# Design review: a minibinder against peptidyl-tRNA hydrolase

Target, peptidyl-tRNA hydrolase: MKQVIVMRADLNMGRGKIAAQACHGSLGSFKKADIRKIKEWEFEGEKKVVLKANSLQELFEIFELVKAADLPNYLVRDAGHTEIPSSTVTCLGIGPDDDEKIDKITQDLKLLK

Starting binder, 75 residues: QSKAGKKKRSRALNRQIDRAADEAIEQLQKLPAGSPDFKELKALFYEFMQAVENGDSDAKIRRLMRRLEEKMRRL

Here is the predicted structure of the unmutated complex.
């Protein structure tokens, strides 16, 4: 079981903003997940992987695939504060769900460094 | 960033953008993946959000927002 956060790396967000947006994605996706998969994920240590997307288009391509696979997910928007353009989509939370289901969609994305 | 760069959007327009974006995301999450409505709404939302992020003119943003809102009314 794992959770994946796909973060927009093409945005020039500071470290604190990245952390806060990733928390929104994690929580929003968690609230939509199957309770049995949540319990297993929690027992295994709540594994989280943060990957990057290089554009809004790439993020939406992942979002469509995740939705088609019936995976729990949540799109995060920033309400337009100082570091990035107003009202932008910043990341996508995915899972917790089966590693293999998530990997099939996200395996070509690189880690956020 | 220089003050001589870009005109800032008004607070009222930013609130309208936020409401339209929130509603569009809610509808995209409800619609069946791969349906014609999902694909059309996604394309409209993508164009709208790109214009917002690029800092395109208020006139362009309002036009794209109206197209998005019109599509949502027909769902």
């Amino acid at each position: 079981m794992k959770q994946v956060i796909v973060m927009r790396a093409d945005l020039n967000m500071g470290r604190g903003k990245i952390a806060a947006q990733a928390c929104h994605g994690s929580l929003g996706s968690f609230k939509k997940a199957d309770i049995r998969k949540i319990k297993e994920w929690e027992f295994e240590g709540e594994k989280k992987v943060v990957l990057k997307a290089n554009s809004l288009q790439e993020l939406f391509e992942i979002f469509e695939l995740v939705k088609a696979a019936d995976l729990p997910n949540y799109l995060v928007r920033d309400a337009g504060h100082t570091e990035i353009p107003s009202s932008t989509v910043t990341c996508l939370g995915i899972g917790p769900d089966d590693d293999e289901k998530i990997d099939k969609i996200t395996q070509d994305l690189k880690l956020l460094k | 960033q220089s003050k001589a760069g870009k005109k800032k959007r008004s607070r009222a327009l930013n609130r309208q953008i936020d409401r339209a974006a929130d509603e569009a995301i809610e509808q995209l999450q409800k619609l069946p993946a791969g349906s014609p409505d999902f694909k059309e709404l996604k394309a409209l939302f993508y164009e709208f959000m790109q214009a917002v992020e690029n800092g395109d003119s208020d006139a362009k943003i309002r036009r794209l927002m109206r197209r998005l809102e019109e599509k949502m009314r027909r769902l």

The site on the target combines a helical face, carrying L56, Q57, F60, F63, E64 and K67, with strand residues N73, L75, R77, T88 and V89. Target R8, D10, K32 and a loop containing S86 and S87 add further polar groups. The binder meets this surface with two helices and the loop between them. Helix 1 runs from target S87 and R77 toward F63, the loop passes target K67 and A68, and helix 2 returns across target F60 toward R8.

All structures and effects on binding described here are predicted by computation, and none has been measured. Each trial mutates the binder and is compared with the parent, meaning the best design up to that point.

## Salt bridges to the target's arginines

Trial 1 makes D22R in helix 1, where the aspartate forms a salt bridge with target R77. The charge reversal is predicted to be tolerated, with no real gain, and the parent stays. The new arginine lies against target R77. Arginines can stack despite their like charges, which may offset the lost bridge.

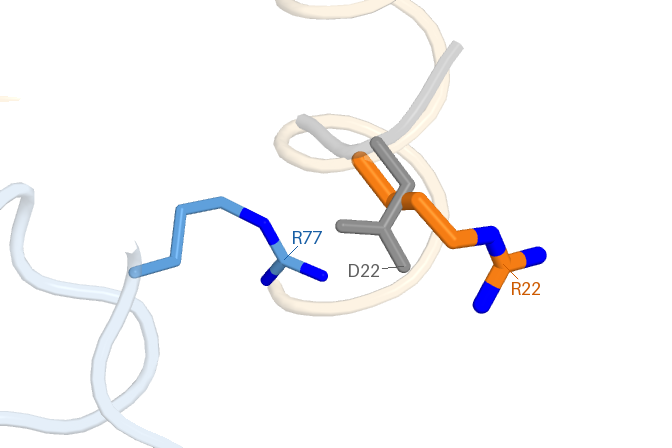
D22R beside target R77, with the old side chain in gray, the new one in orange and the target in blue. Each close-up shows one of several predicted models, with close polar atoms joined by dashes; the description keeps to bonds found in a majority of the models.

Trial 2, E53H, replaces a helix 2 glutamate that pairs with target R8. Predicted affinity is essentially unchanged, and the mutation is not kept. The histidine finds no lasting partner, while binder I25 gains contact with target V89 and binder L28 loses target F63. This salt bridge also appears dispensable.

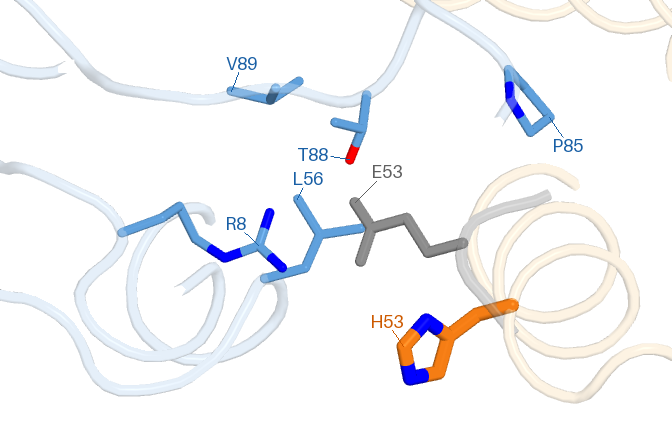
E53H with target R8, L56, P85, T88 and V89.

## The end of helix 1 and the target's helical face

Trial 3 tests L28Q. The leucine rests against target F63 and has a backbone hydrogen bond with target K67. The variant comes out behind in the prediction and is dropped. Glutamine keeps both interactions, so the contacts alone do not explain the loss, although a polar amide may be a poorer neighbor for an aromatic ring than leucine is.

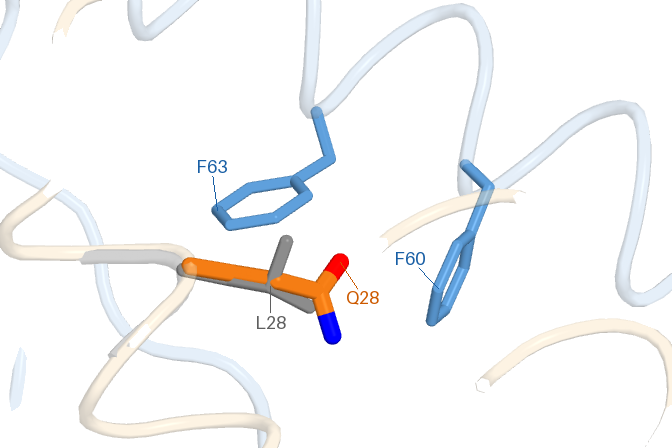
L28Q next to target F60 and F63.

In trial 4, Q29K changes a glutamine that hydrogen-bonds to target K32, touches F63 and has a backbone hydrogen bond with K67. Predicted binding is weaker, so the parent stands. Only the backbone bond survives, and the lysine sits near target K32, where repulsion is a likely cost. Binder L28 also loses target F63, while binder G34 gains a backbone hydrogen bond with target E64.

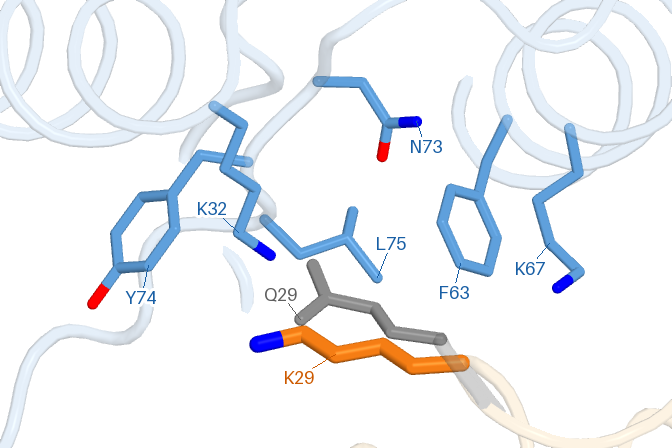
Q29K among target K32, F63, K67, N73, Y74 and L75.

Trial 5, Q29Y+Y46F, changes the same glutamine together with a helix 2 tyrosine that lies on target L56, Q57 and F60 and hydrogen-bonds to Q57. The pair is predicted to stabilize the complex and becomes the parent. Binder Y29 contacts target F63, N73 and L75, keeps the K67 bond, and hydrogen-bonds to N73 and the L75 backbone. Binder F46 retains its neighbors without the hydrogen bond, and binder I25 loses target L75. The gain could come from broader contact at position 29, a more hydrophobic ring at 46, or both.

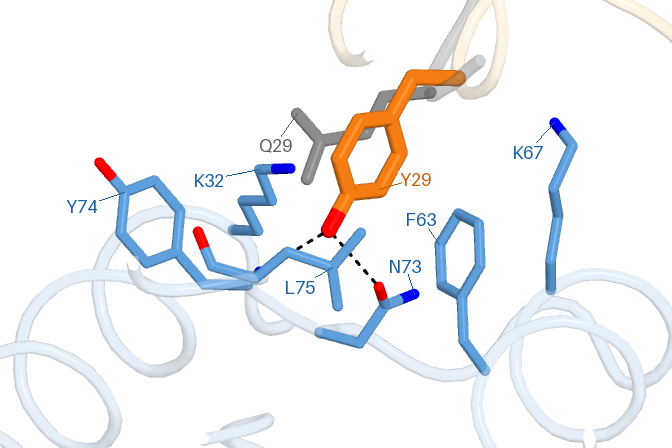
Q29Y with target K32, F63, K67, N73, Y74 and L75.

## The N-terminal loop and the contacts along both helices

Trial 6 introduces K7A in the binder's N-terminal loop, where the lysine has no consistent contact with the target. The prediction hardly moves, and the parent is retained. Alanine makes no contact either. Binder I25 and M49 pick up target L75 and T88 respectively, without evident benefit.

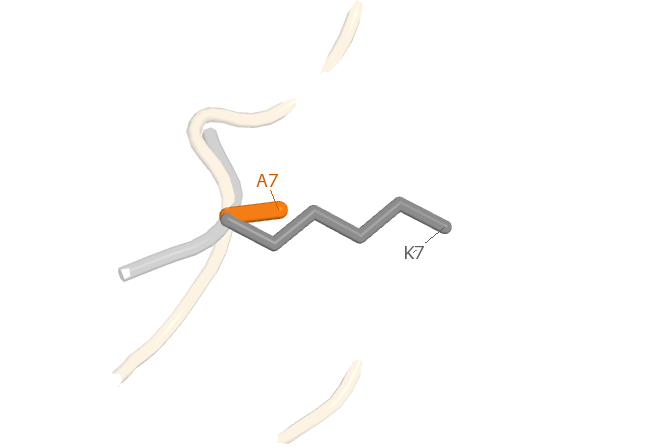
K7A, with no target residue near enough to be drawn.

Trial 7 combines Y29S+E47Q. The tyrosine engages target F63, K67, N73 and L75, whereas the helix 2 glutamate has no regular partner on the target. The variant comes out level in the prediction and is not adopted. Serine keeps only the backbone bond with target K67, and binder Q47 remains unengaged. Binder I25 gains target L75, and binder K42 settles against target E64. The tyrosine ring seems replaceable here, although these shifts or E47Q may be compensating.

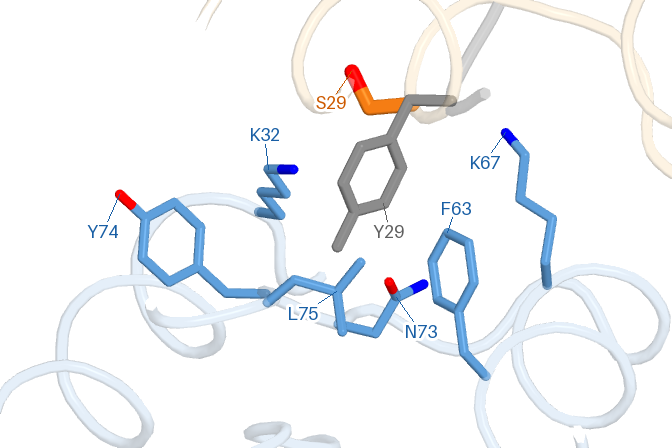
Y29S amid target K32, F63, K67, N73, Y74 and L75.

Trial 8 makes L28Y+L31D. In this parent, binder L28 touches target F60, and binder L31, in the connecting loop, has a backbone hydrogen bond with target K67. Predicted affinity decreases sharply, and the pair is discarded. The tyrosine reaches target F63 and K67, but the aspartate holds no contact. Binder A33 loses target K67, binder F38 loses target F63 and E64, and binder E53 approaches the like-charged target D10. A bulkier residue at 28 or a charge at 31 may unseat the loop and the start of helix 2.

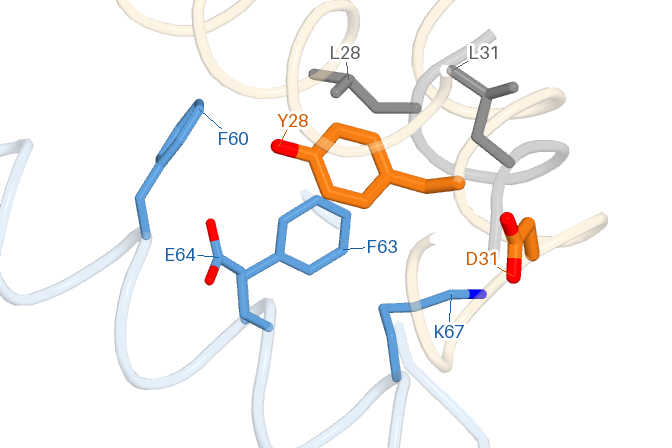
L28Y+L31D with target F60, F63, E64 and K67.

Trial 9, K6R, exchanges another N-terminal lysine that makes no sustained contact. The effect on predicted binding is negligible, and the parent stays. Arginine also remains off the target, as might be expected of a conservative change outside the interface.

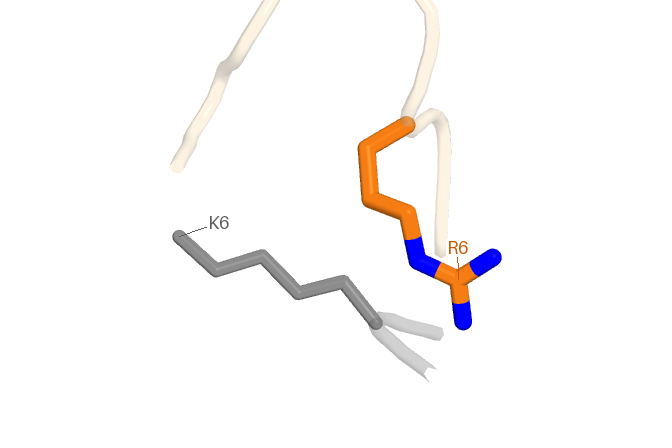
K6R, with the old binder laid onto the new pose and no target residue close enough to be drawn.

Trial 10 tests D22A+F46H, altering the aspartate paired with target R77 and the phenylalanine on target L56, Q57 and F60. The combination is predicted to be severely damaging and is not kept. The binder cannot be placed reliably, so there are no new contacts to interpret. Since D22R is tolerated in trial 1, suspicion falls on a polar histidine in a largely hydrophobic patch, but neither mutation is tested alone.

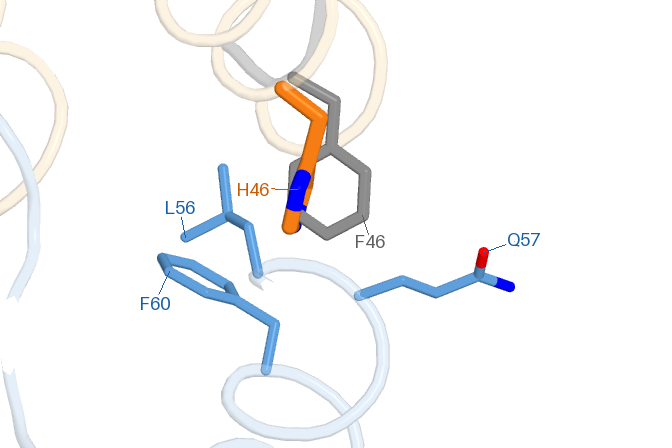
F46H near target L56, Q57 and F60, with the variant laid onto the earlier design's pose.

Trial 11 brings N14S+D18Y to helix 1. The asparagine touches target S86, while the aspartate hydrogen-bonds with target R77 and S87 and forms a salt bridge to R77. Predicted affinity holds steady, leaving the parent in place. The serine touches target P85, and the tyrosine lies against target R77 and S87 with a hydrogen bond to R77. That arginine also gains packing with binder D22 and loses it with binder A21. The ring's contacts plausibly substitute for the charge pair.

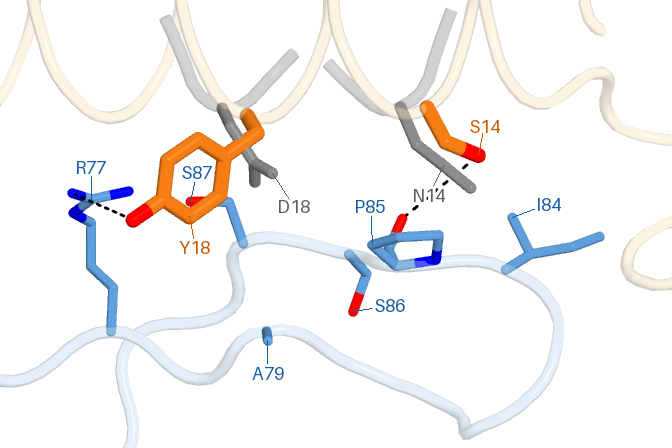
N14S+D18Y with target R77, A79, I84, P85, S86 and S87.

In trial 12, Y29I replaces the tyrosine that spans target F63, N73 and L75. The variant falls far behind in the prediction and is set aside. Isoleucine retains just the backbone bond with target K67, and binder K42 adds packing with target E64. Serine loses the same contacts in trial 7 without a net penalty, so their loss is not a sufficient explanation. A beta-branched side chain that cannot hydrogen-bond may fit this partly polar spot, or the helix end, poorly.

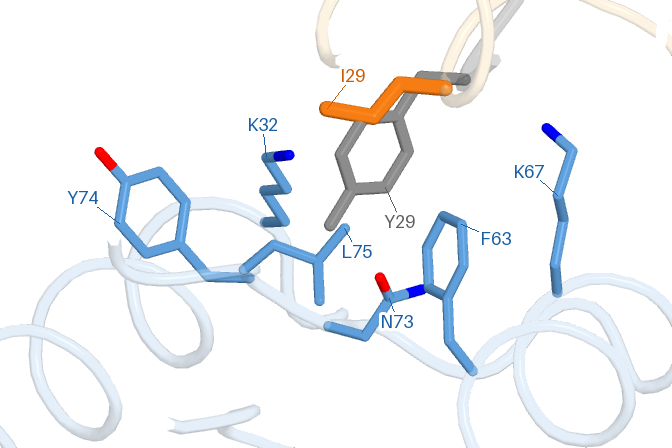
Y29I beside target K32, F63, K67, N73, Y74 and L75.

## Helix 2 across the target surface

Trial 13, M49H, changes a methionine that touches target S87. It is predicted to be tolerated but brings no advantage, and it is not carried forward. Histidine contacts target L56, T88 and V89 and hydrogen-bonds to the backbone of S87 and V89. The cost of taking these polar groups out of water may cancel what the new bonds provide.

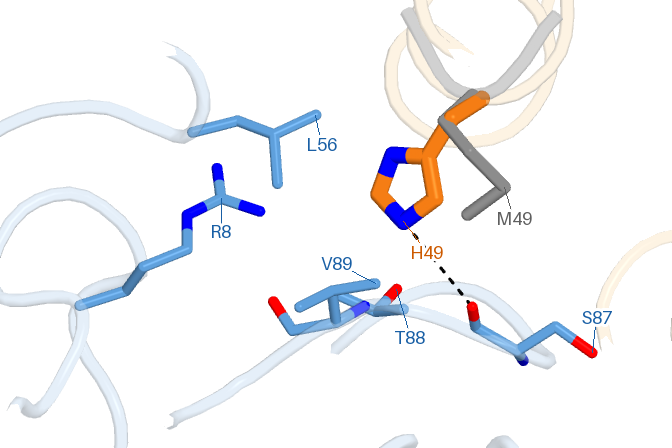
M49H with target R8, L56, S87, T88 and V89.

Trial 14 makes K42L, where the lysine lies along target F60 and forms a salt bridge with target E64. Predicted affinity increases, and this design becomes the parent. Leucine sits against target F60, F63 and E64, suggesting that covering the aromatic pair is worth more than the salt bridge. Elsewhere, binder I25 regains target L75, binder Y29 trades target N73 for K32, binder F45 loses target V89, and binder E53 moves near target D10.

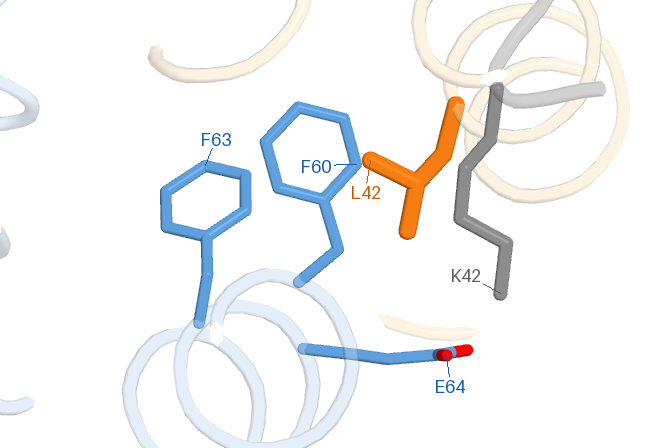
K42L against target F60, F63 and E64.

## The hydrophobic center and its polar rim

Trial 15 tests I25D+L31R. The isoleucine in helix 1 rests on target L75 and R77, and the loop leucine has its backbone bond with target K67. The mutations are predicted to destabilize the complex and are dropped. Aspartate instead touches target F63 and pairs with K67, while arginine has no stable partner. Binder Y29 loses target F63 and its hydrogen bonds with K67 and L75. New contacts, including binder L28 and Y29 against target K67, apparently do not repay this rearrangement, which either mutation could cause.

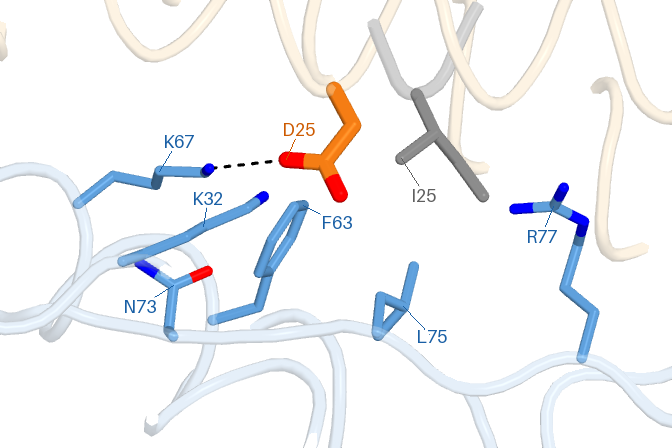
I25D among target K32, F63, K67, N73, L75 and R77.

Trial 16, A33Q+M49L, changes a loop alanine on target K67 and A68 and the methionine that now touches target T88. Predicted binding weakens, so the parent remains. Glutamine keeps the alanine's neighbors, and leucine turns to target L56, F60 and V89. Binder D18 loses its backbone bond with target R77, binder I25 loses target L75, and binder Y29 exchanges target K32 for N73. Helix 1 may be seated less well, but the responsible mutation cannot be identified.

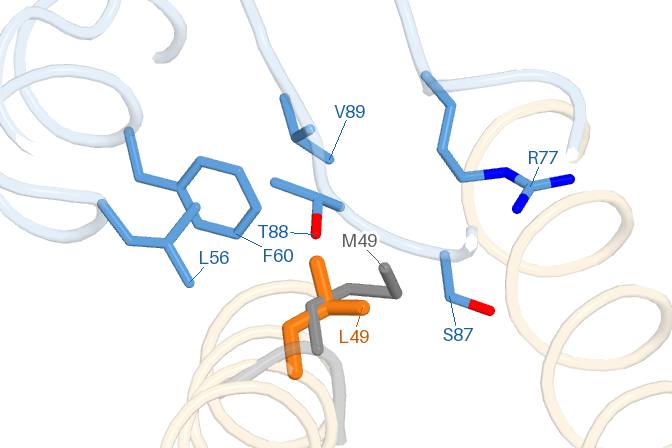
M49L with target L56, F60, R77, S87, T88 and V89.

Trial 17 introduces E53W. The glutamate pairs with target R8, touches and hydrogen-bonds to T88, and lies near the negatively charged D10. The variant ties with the parent in the prediction and is not kept. Tryptophan covers target L11, S86 and T88, with some reshuffling of contacts at binder D18, I25 and Y29. New packing and relief from repulsion may balance the lost polar interactions.

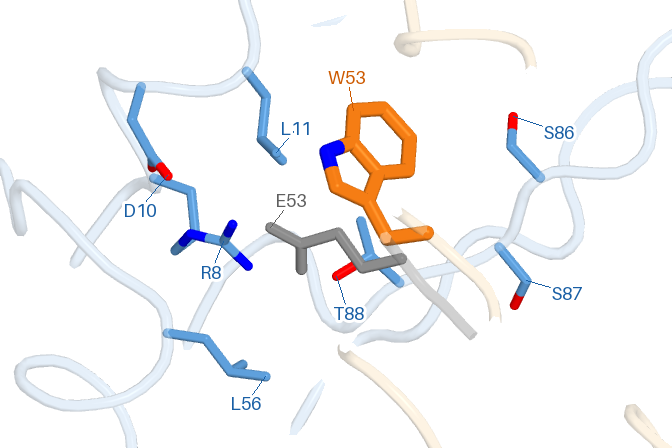
E53W near target R8, D10, L11, L56, S86, S87 and T88.

Trial 18 combines L28K+L42A. Both leucines contact target F63, and the one at 42 also meets target F60 and E64. Predicted binding is much weaker, and the pair is discarded. Lysine only grazes target F63, E64 and K67, and alanine scarcely reaches E64. Binder I25 loses target R77, as does the backbone of binder D18, although binder Y29 gains a hydrogen bond to target N73. Loss of hydrophobic cover over the aromatic pair is the likely cause, consistent with trials 3 and 14, though each mutation's share is unknown.

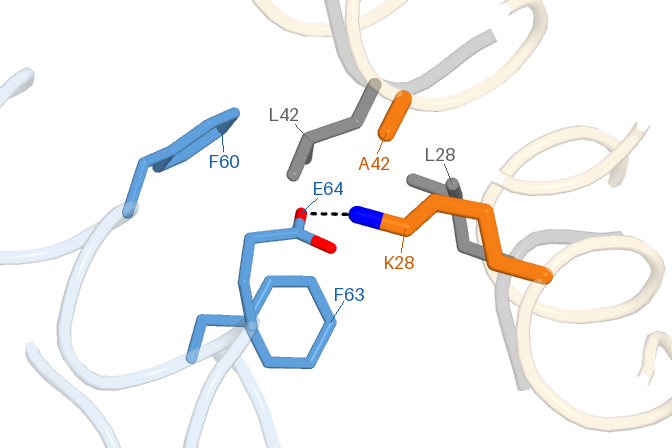
L28K+L42A with target F60, F63 and E64.

Trial 19 makes F45V+E53K in helix 2, replacing a phenylalanine on target F60 and the glutamate beside target R8, D10 and T88. Predicted affinity decreases, and the parent is retained. Valine still touches target F60, while lysine lies against target L11 and P85. Binder I25 loses target L75, binder L42 loses target E64, and binder Y29 shifts from target K32 to N73. Because position 53 accepts histidine and tryptophan, the smaller side chain at 45 is a plausible cause, but a positive charge near target R8 could also contribute.

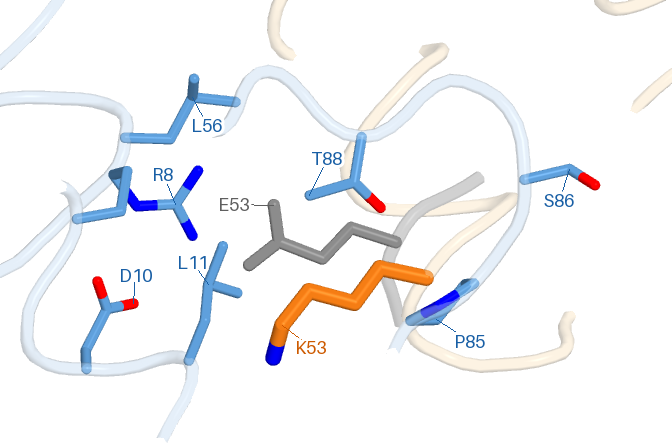
E53K with target R8, D10, L11, L56, P85, S86 and T88.

## The whole interface

The best design is the parent established in trial 14, carrying Q29Y+K42L+Y46F. It comes out far ahead of the starting binder in the prediction, and its interface is modelled with confidence.

Final binder: QSKAGKKKRSRALNRQIDRAADEAIEQLYKLPAGSPDFKELLALFFEFMQAVENGDSDAKIRRLMRRLEEKMRRL

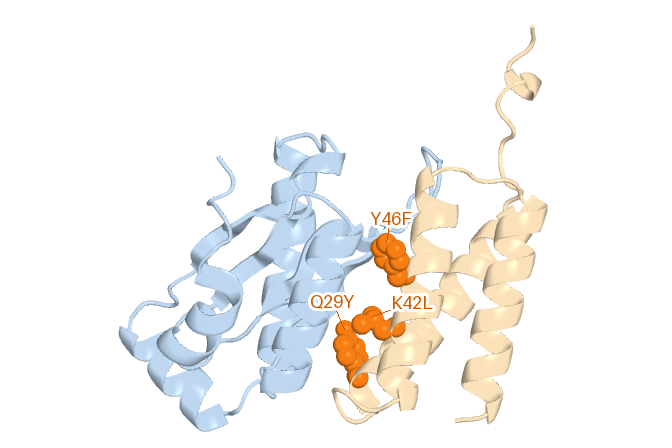
The final complex, with the target in pale blue, the binder in pale orange and the side chains of Q29Y+K42L+Y46F as orange spheres.

Above all, the predictions favor hydrophobic cover over target F60 and F63. Single mutations support leucine at binder positions 28 and 42, over glutamine and lysine respectively. Binder F38, F45 and F46 extend that surface from target K67 to L56, and binder I25 covers target L75 and R77. These residues are worth retaining, although the evidence for 25, 45 and 46 comes from paired mutations and 38 is untested.

At binder position 29, the predictions favor an uncharged side chain able to hydrogen-bond. Tyrosine is in the best design and serine is tolerated alongside E47Q, whereas lysine and especially isoleucine are predicted to be damaging. The connecting loop is best kept against target K67, with binder L31 and A33 in place. Both variants with a charge at 31 lose its backbone bond and fall behind in the prediction, though each carries another mutation.

The polar rim is more permissive. Binder positions 18, 22 and 53 can each give up a salt bridge without a predicted penalty, and added hydrogen bonds at 49 bring no predicted gain. What the predictions argue against is polar, charged or undersized side chains over the hydrophobic center, and a positive charge beside target K32.